# A minibinder against an intraflagellar transport protein 22 homolog

Target, the intraflagellar transport protein 22 homolog from Psyllidae (possibly a single domain): MKLKILILGPIMAGKTCLANILCDLTPSEGYTPTQGVRIVECEHSYSLDTSKTEIELWDTSGDHKFETVWPAFQRDAHGIIFVFNSSINNHISELLLFYDYFVTQSDLNNHKCWLIDNIKSGRGDLMIGPTLPKQLAPLQQKKIDIKSEDDILKREFNQFVSSLIRSVQQSSNSALSGF

Starting binder, 71 residues: MSDKIPEPFVGWGNGGPVRLSEANLDELKEYKDFLEENLDDPDFHKVMSKEYIIAFLMITEVFIKEKEEKQ

The two are predicted to dock like this:
């Protein structure tokens, strides 16, 4: 079974760092912003079973010049991780643009989405962030310092992946619709 | 053994690969033509799926447009 998961969000949110941590990749030196998309594959490390789930992370560029590529990113996506930094003024408004296209217009269920506020731990006033717009309120969200809280991040990711797997399997069982 | 898909690139010969973000207009157009020629080739889909070809084609067109606007 292969899951396609998009990593979406504005520039400077931490999407590439997230993808590297989730797939146990070494960050390259002299990090540069992703141009277009970077696709990484990793195995679902949560399962002790013999059956494998392959995870395909699409680390997408937050640069709006790639908006014409959004249909290719969205095609057959099973889940979305939105990444932003609530301390950066324009990130919430940019996040709404991604949400509108990839969730509202695409008829993707909110429970297939995970919202990460990448905020540095130990910065003052971490408990005081801007109120999210009502459209984002249904999303499961987590405030995480992606670089320093990788153990928590990986546990939350494994729970998210398990939820997506159940959703896909439940859709197959509903298609059979036998009582 | 294709565990990962690197950032999109184009290039040949001893010069090694050139990232799309760094390619010149002629290189970008050659890459676009290459992707279009292979878009519906089932044997090529063993190397790069049609889904990836479509995504990289669209990304290549973004860079072509960018280079043409600078001329």
């Amino acid at each position: 079974m292969k899951l396609k998961i998009l990593i979406l969000g504005p520039i400077m949110a931490g999407k590439t760092c997230l993808a590297n941590i989730l797939c146990d990749l070494t960050p390259s030196e002299g990090y540069t912003p992703t141009q277009g998309v970077r696709i990484v594959e990793c195995e679902h490390s949560y399962s002790l079973d013999t059956s494998k789930t392959e995870i395909e992370l699409w680390d997408t560029s937050g640069d709006h010049k790639f908006e014409t590529v959004w249909p290719a990113f969205q095609r057959d996506a099973h889940g979305i991780i939105f990444v932003f930094n609530s301390s950066i003024n324009n990130h919430i408004s940019e996040l709404l643009l991604f949400y509108d296209y990839f969730v509202t217009q695409s008829d993707l269920n909110n429970h297939k989405c995970w919202l990460i506020d990448n905020i540095k731990s130990g910065r003052g006033d971490l408990m005081i962030g801007p109120t999210l717009p009502k459209q984002l309120a249904p999303l499961q969200q987590k405030k995480i310092d992606i670089k320093s809280e990788d153990d928590i991040l990986k546990r939350e990711f494994n729970q998210f992946v398990s939820s997506l797997i159940r959703s896909v399997q439940q859709s197959s069982n509903s298609a059979l619709s036998g009582f | 053994m294709s565990d990962k898909i690197p950032e999109p690139f184009v290039g040949w010969g001893n010069g090694g690969p050139v990232r799309l973000s760094e390619a010149n207009l002629d290189e970008l157009k050659e890459y676009k033509d290459f992707l279009e020629e292979n878009l519906d080739d089932p044997d090529f889909h063993k190397v790069m799926s049609k889904e990836y070809i479509i995504a990289f084609l669209m990304i290549t067109e973004v860079f072509i447009k960018e280079k043409e606007e600078k001329q």

The target site comprised strand residues (K4, V37 to E41, E56, W58), neighboring loops (including T32, P33, Q35, K65 and F66) and a helical stretch containing V69. The starting binder met it mainly through helix 3, with loop contacts from I5 and S21.

None of these binders was made or assayed; all structures and binding effects were predicted. Every mutation was in the binder, and each design was compared with its parent, the best design up to that point.

## Helix 3 and the N-terminal loop

Design 1 was I59A. In helix 3, I59 rested against target G36, V37 and V69. Looking at I59A, the predicted binding verdict was strongly unfavorable. The binder could no longer be placed reliably on the target. Alanine was probably too small to fill this hydrophobic patch, and the mutation was dropped.

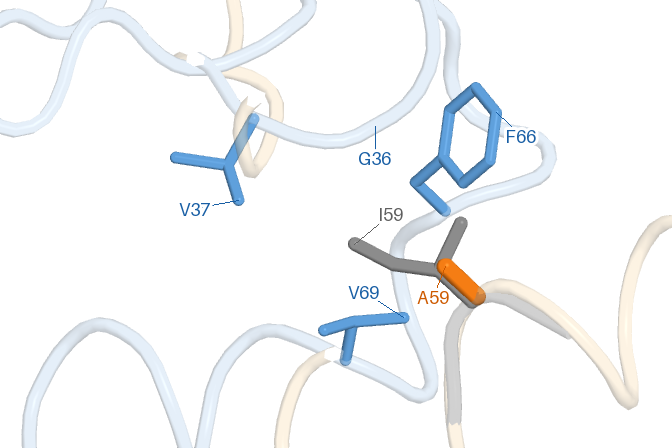
I59A overlaid on the parent's pose near target G36, V37, F66 and V69, with the old side chain gray, the new one orange and target residues blue. Dashes in these pictures mark polar contacts in a single prediction; the discussion ignores those that don't recur across predictions.

Design 2 combined K4R and F63Y. The binder's loop residue K4 only grazed target I39 and E41, while F63 in helix 3 lay against target F66. For this binder, the pair was predicted to help binding, and it became the parent. Y63 kept F66 and also reached target Q35, while R4 sat near the like-charged target R38. Binder R19 and L20 gained hydrogen bonds to target P33 and Q35, respectively, though S21 stopped leaning on Q35. Tyrosine may have suited a spot between an aromatic ring and a polar amide, but neither mutation could be credited alone.

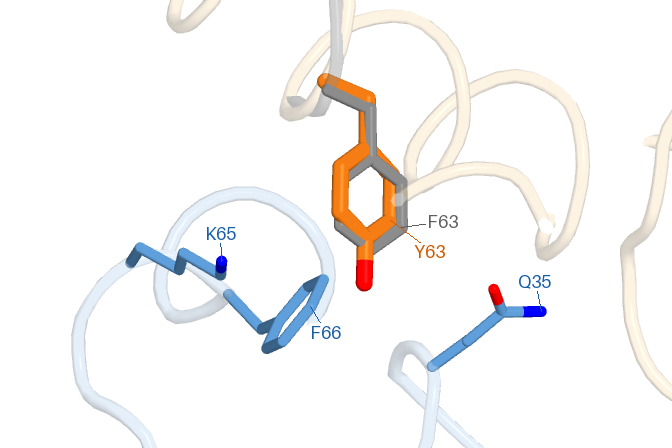
F63Y beside target Q35, K65 and F66.

Design 3 was Y63A, removing the ring that touched target Q35 and F66. It was worth a look, because it was predicted to impair binding severely. No dependable pose emerged, suggesting that the ring helped seat helix 3. Y63 stayed.

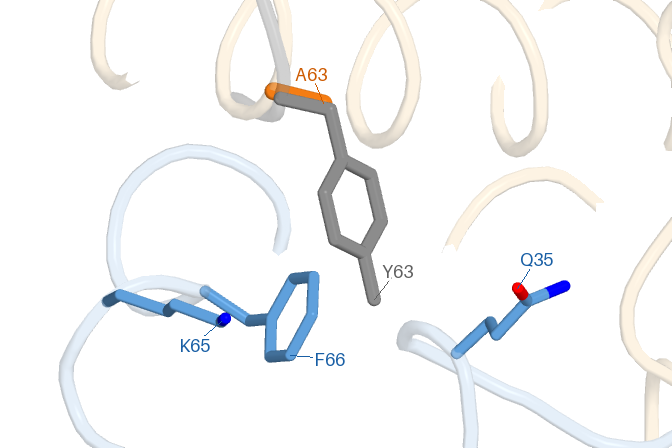
Y63A overlaid on the parent's pose, with target Q35, K65 and F66.

Design 4 paired I54F with E66W, both in helix 3. I54 had brushed target A72, and binder E66 had formed a salt bridge with target K65. The computed verdict on the pair was strongly unfavorable, and both were discarded. The binding mode became uncertain. Losing the salt bridge or crowding by either new ring could have been responsible.

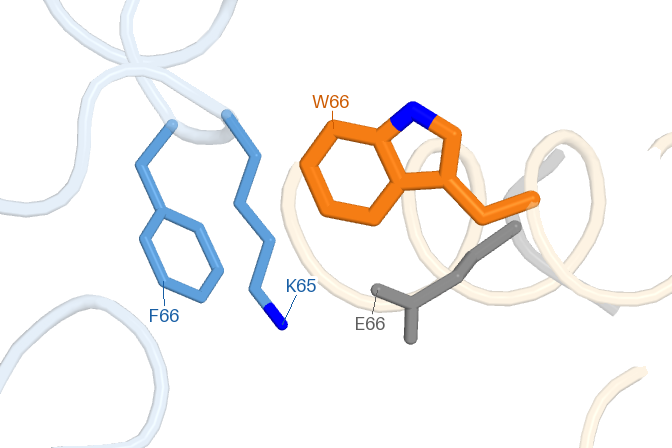
E66W overlaid on the parent's pose, with target K65 and F66.

## The loops and the charged contacts

Design 5 was L20V. Loop residue L20 leaned on target Q35 and hydrogen-bonded to it through the backbone. For this binder, L20V was predicted to be about binding-neutral, so the parent stood. V20 kept both interactions; binder R19 and S21 added hydrogen bonds to Q35, while Y63 lost touch with it. A backbone bond would be expected to tolerate such a swap.

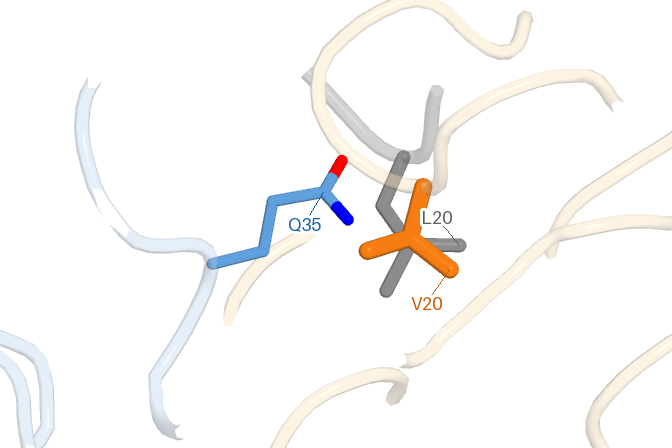
L20V beside target Q35.

Design 6 was E66D, shortening the helix 3 acid that paired with target K65. It merited attention because it was predicted to weaken binding. D66 held no lasting contact with the target. The charge was unchanged, so glutamate's extra methylene was probably needed to reach the lysine. E66 was retained.

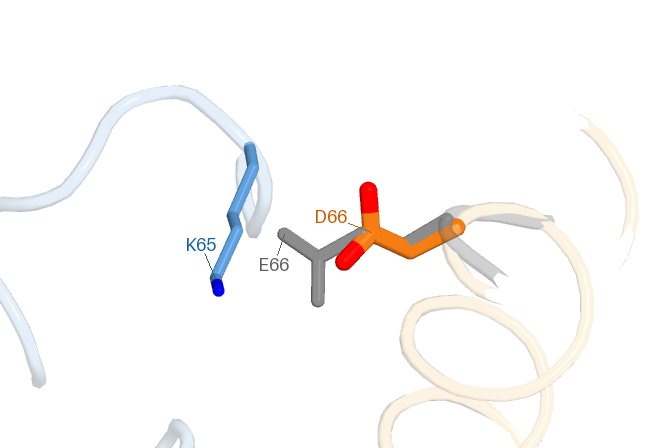
E66D beside target K65.

Design 7 combined I5K and E51I. Loop residue I5 touched target I39 and E41 and shared a backbone hydrogen bond with I39. In helix 3, E51 formed a salt bridge with target K4 and lay against target W58, near the like-charged target E56. The predicted verdict was strongly unfavorable, and neither mutation was kept. No reliable pose was found. Adding charge at a nonpolar contact and removing a salt bridge were both plausible causes.

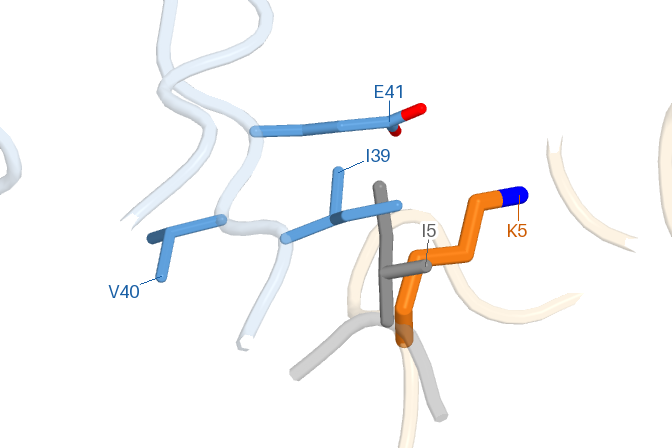
I5K beside target I39, V40 and E41.

Design 8 was S21D. In the parent, loop residue S21 made a backbone hydrogen bond to target Q35. For this binder, S21D was predicted to help binding, and it was carried forward. D21 kept that bond, and binder P6 gained a backbone pairing with target I39. Aspartate may have steadied the loop, but its own contacts did not explain the gain.

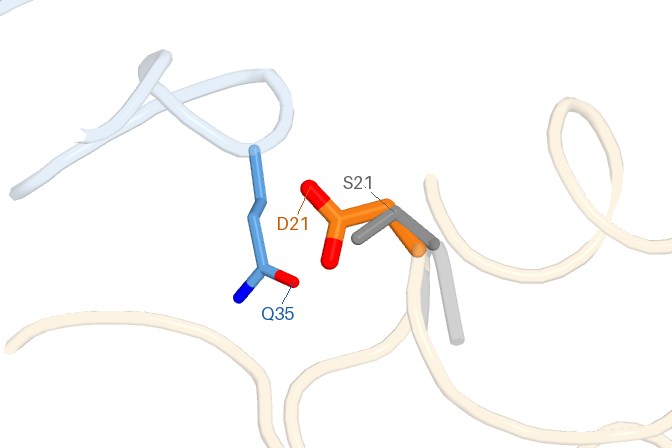
S21D beside target Q35.

Design 9 was E7K, reversing the charge of a loop residue that lay against target R38. It was notable because it was predicted to impair binding severely, and it was rejected. K7 made no persistent contact. Binder I5 picked up target V40, but the P6 bond to target I39 disappeared, as did the P8 hydrogen bond and L20 packing at target Q35. Repulsion between lysine and R38 likely displaced the loop.

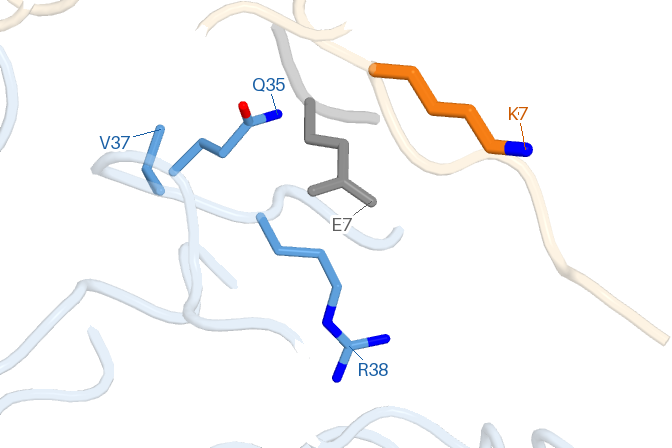
E7K with target Q35, V37 and R38.

## The nonpolar and aromatic face of helix 3

Design 10 was M58K, at a helix 3 residue resting on target V69. Looking at M58K, the predicted verdict was unfavorable, so methionine stayed. K58 still touched V69 and binder F56 reached target I39, but the P6–I39 bond and the E7 contact with target R38 were lost. Lysine's hydrocarbon stem could imitate methionine, but its charge probably fitted poorly beside a valine.

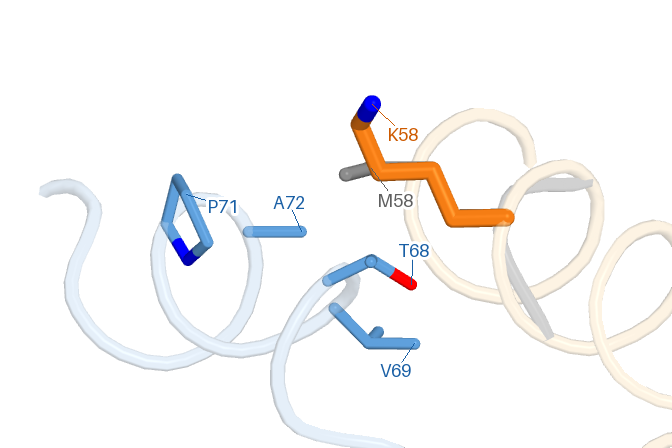
M58K with target T68, V69, P71 and A72.

Design 11 revisited Y63A, now alongside D21; the tyrosine still touched target Q35 and F66. For this binder, the mutation was predicted to hinder binding greatly, and it was dropped. A63 had no stable contact, and the hydrogen bonds from binder P6, P8 and R19 to target I39, Q35 and P33, respectively, vanished. The ring thus appeared to support the loop contacts too.

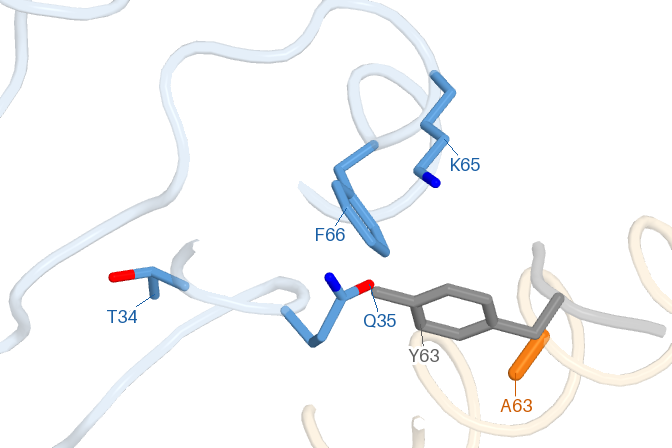
Y63A with target T34, Q35, K65 and F66.

Design 12 paired E51L with F56I in helix 3. E51 bridged to target K4 and touched target W58, while binder F56 skimmed target V37 and I39. The pair was worth a look, because it was predicted to impair binding; the parent stood. L51 met target R75 instead, and I56 only brushed V37. Binder Y52 lost its hold on target E56 and the P6–I39 bond broke, although binder D3 paired with the backbone of target E41 and R4 reached target L25. The missing salt bridge may have mattered, but so may the smaller residue at 56.

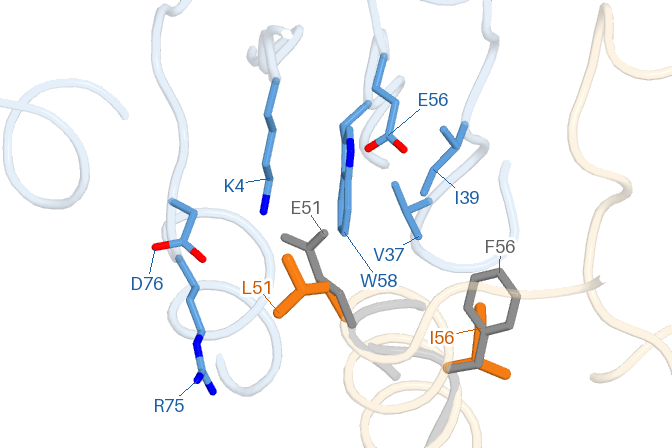
E51L and F56I with target K4, V37, I39, E56, W58, R75 and D76.

## The strand edge and the surroundings of Q35

Design 13 was R19P. Loop residue R19 hydrogen-bonded to the backbone of target P33 and lay against target Q35. The computed verdict was unfavorable, and arginine was kept. P19 made only glancing contact with Q35, which also lost the binder's P8 hydrogen bond and L20 packing; the P6–I39 bond went as well. Proline cannot donate a hydrogen bond, and its rigidity may have distorted the loop.

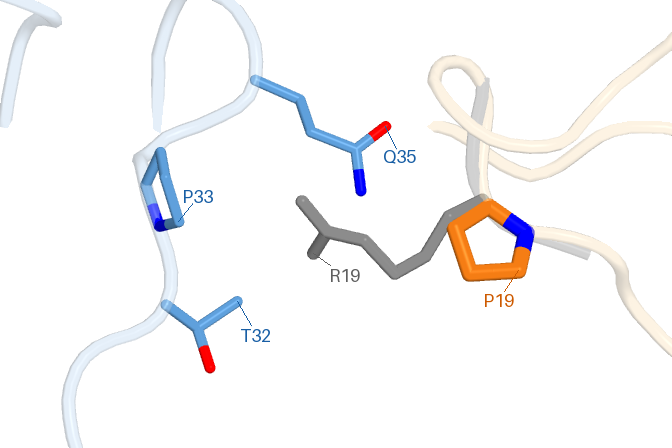
R19P with target T32, P33 and Q35.

Design 14 was P6N, at the loop residue whose backbone paired with target I39. For this binder, P6N was predicted to help binding, and it became the parent. N6 kept the pairing, binder R4 added a backbone bond with target E41, and binder F56 settled against I39. Removing proline's constraint probably let this segment lie more like a strand along the target's edge.

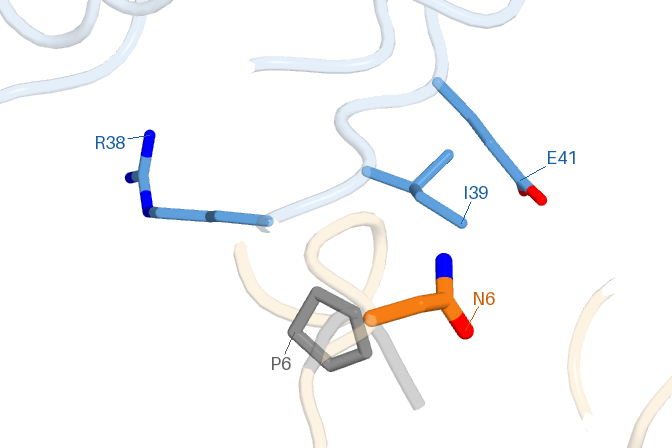
P6N with target R38, I39 and E41.

Design 15 combined R19N and E51L. R19 touched target T32 and Q35 and bonded to target P33; E51 engaged target K4 and W58. The pair drew interest because it was predicted to weaken binding, and it was not kept. N19 made only a hydrogen bond to Q35, and L51 again moved to target R75. Shorter reach at 19 and lost charge at 51 could each have contributed.

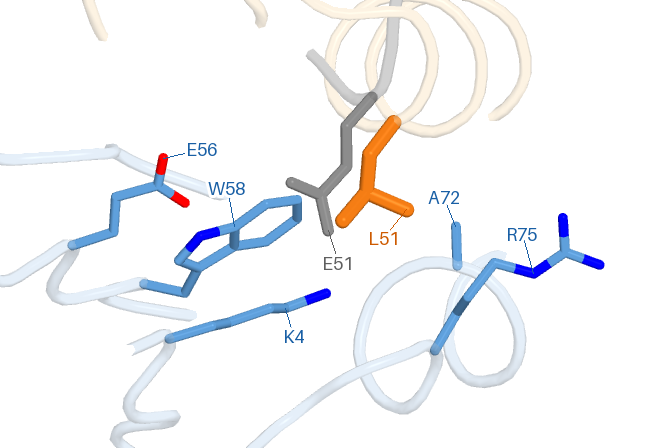
E51L with target K4, E56, W58, A72 and R75.

Design 16 was E7Q, neutralizing the loop residue beside target R38. The predicted verdict was essentially neutral, leaving the parent in place. Q7 still lay against R38, and binder R4 gained a hydrogen bond to the backbone of target C23 and contact with target L25. Taken with E7K, this suggested that avoiding positive charge mattered more than supplying an acid.

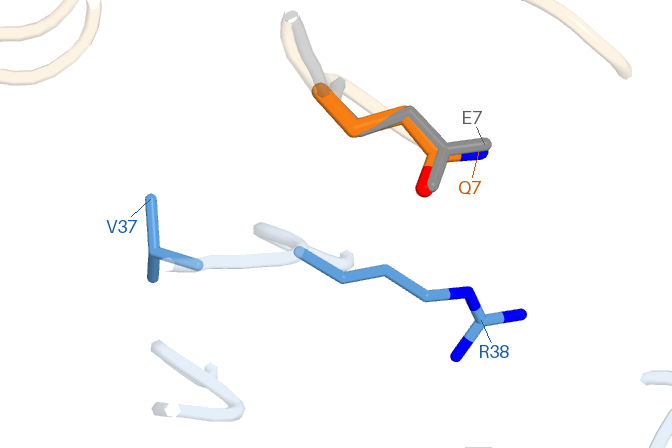
E7Q with target V37 and R38.

Design 17 was V62L, at a helix 3 residue touching target K65 and F66. For this binder, V62L was computed to be roughly binding-neutral, and it was not adopted. L62 kept F66 but not K65, while binder R4 again reached target C23 and L25. Either aliphatic side chain seemed able to cover the phenylalanine.

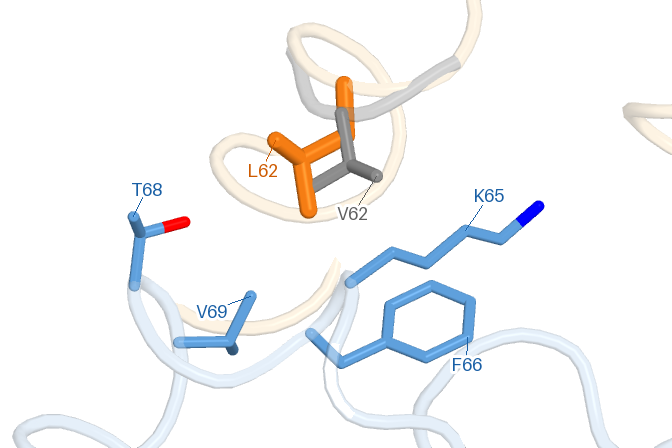
V62L with target K65, F66, T68 and V69.

Design 18 was L20H, at the loop leucine that touched target Q35 and bonded to it through the backbone. It was worth a look, because it was predicted to leave binding about the same; the parent was retained. H20 kept the bond without the packing, and binder P8 came against Q35. As with valine, the backbone seemed to matter more than the side chain.

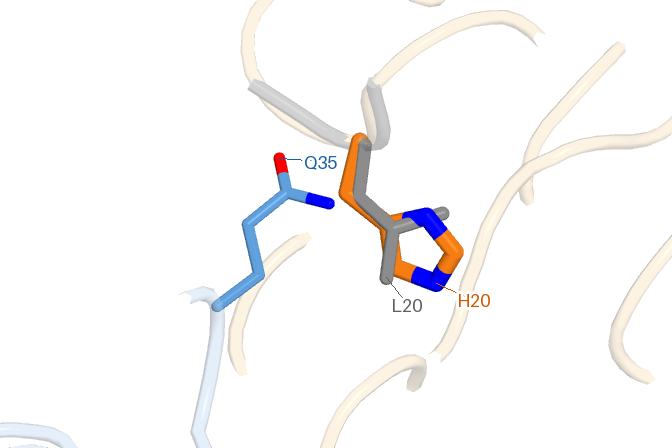
L20H beside target Q35.

## What the target wanted from a binder

The best design overall was design 14, carrying K4R, P6N, S21D and F63Y: MSDRINEPFVGWGNGGPVRLDEANLDELKEYKDFLEENLDDPDFHKVMSKEYIIAFLMITEVYIKEKEEKQ

Its interface was modelled with confidence, and its predicted binding was far better than that of the starting binder.

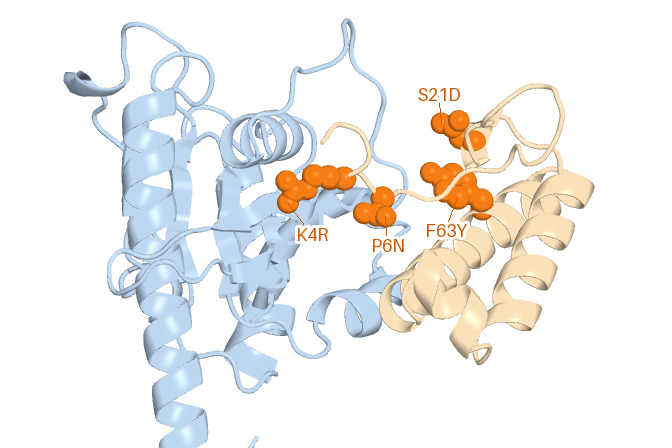
The final complex, with the target pale blue, the binder pale orange and side chains that differ from the start as orange spheres.

In helix 3, the predictions favored a substantial hydrophobic residue at 59 over target G36, V37 and V69, and an aromatic ring at 63 against target Q35 and F66. Alanine at either was very costly. They preferred methionine to lysine at 58, accepted valine or leucine at 62, and favored glutamate over aspartate at 66 to reach target K65. Binder E51 and Y52 covered target K4, E56 and W58. Every design replacing E51 fared worse, though each carried another mutation, and Y52 was never varied.

In the loops, the predictions favored backbone pairing with target I39 and E41, with asparagine preferred to proline at binder position 6. Around target Q35 and P33, they favored arginine over proline at 19 and aspartate over serine at 21, while position 20 was permissive. Beside target R38, position 7 accepted glutamate or glutamine, and lysine was the residue to avoid.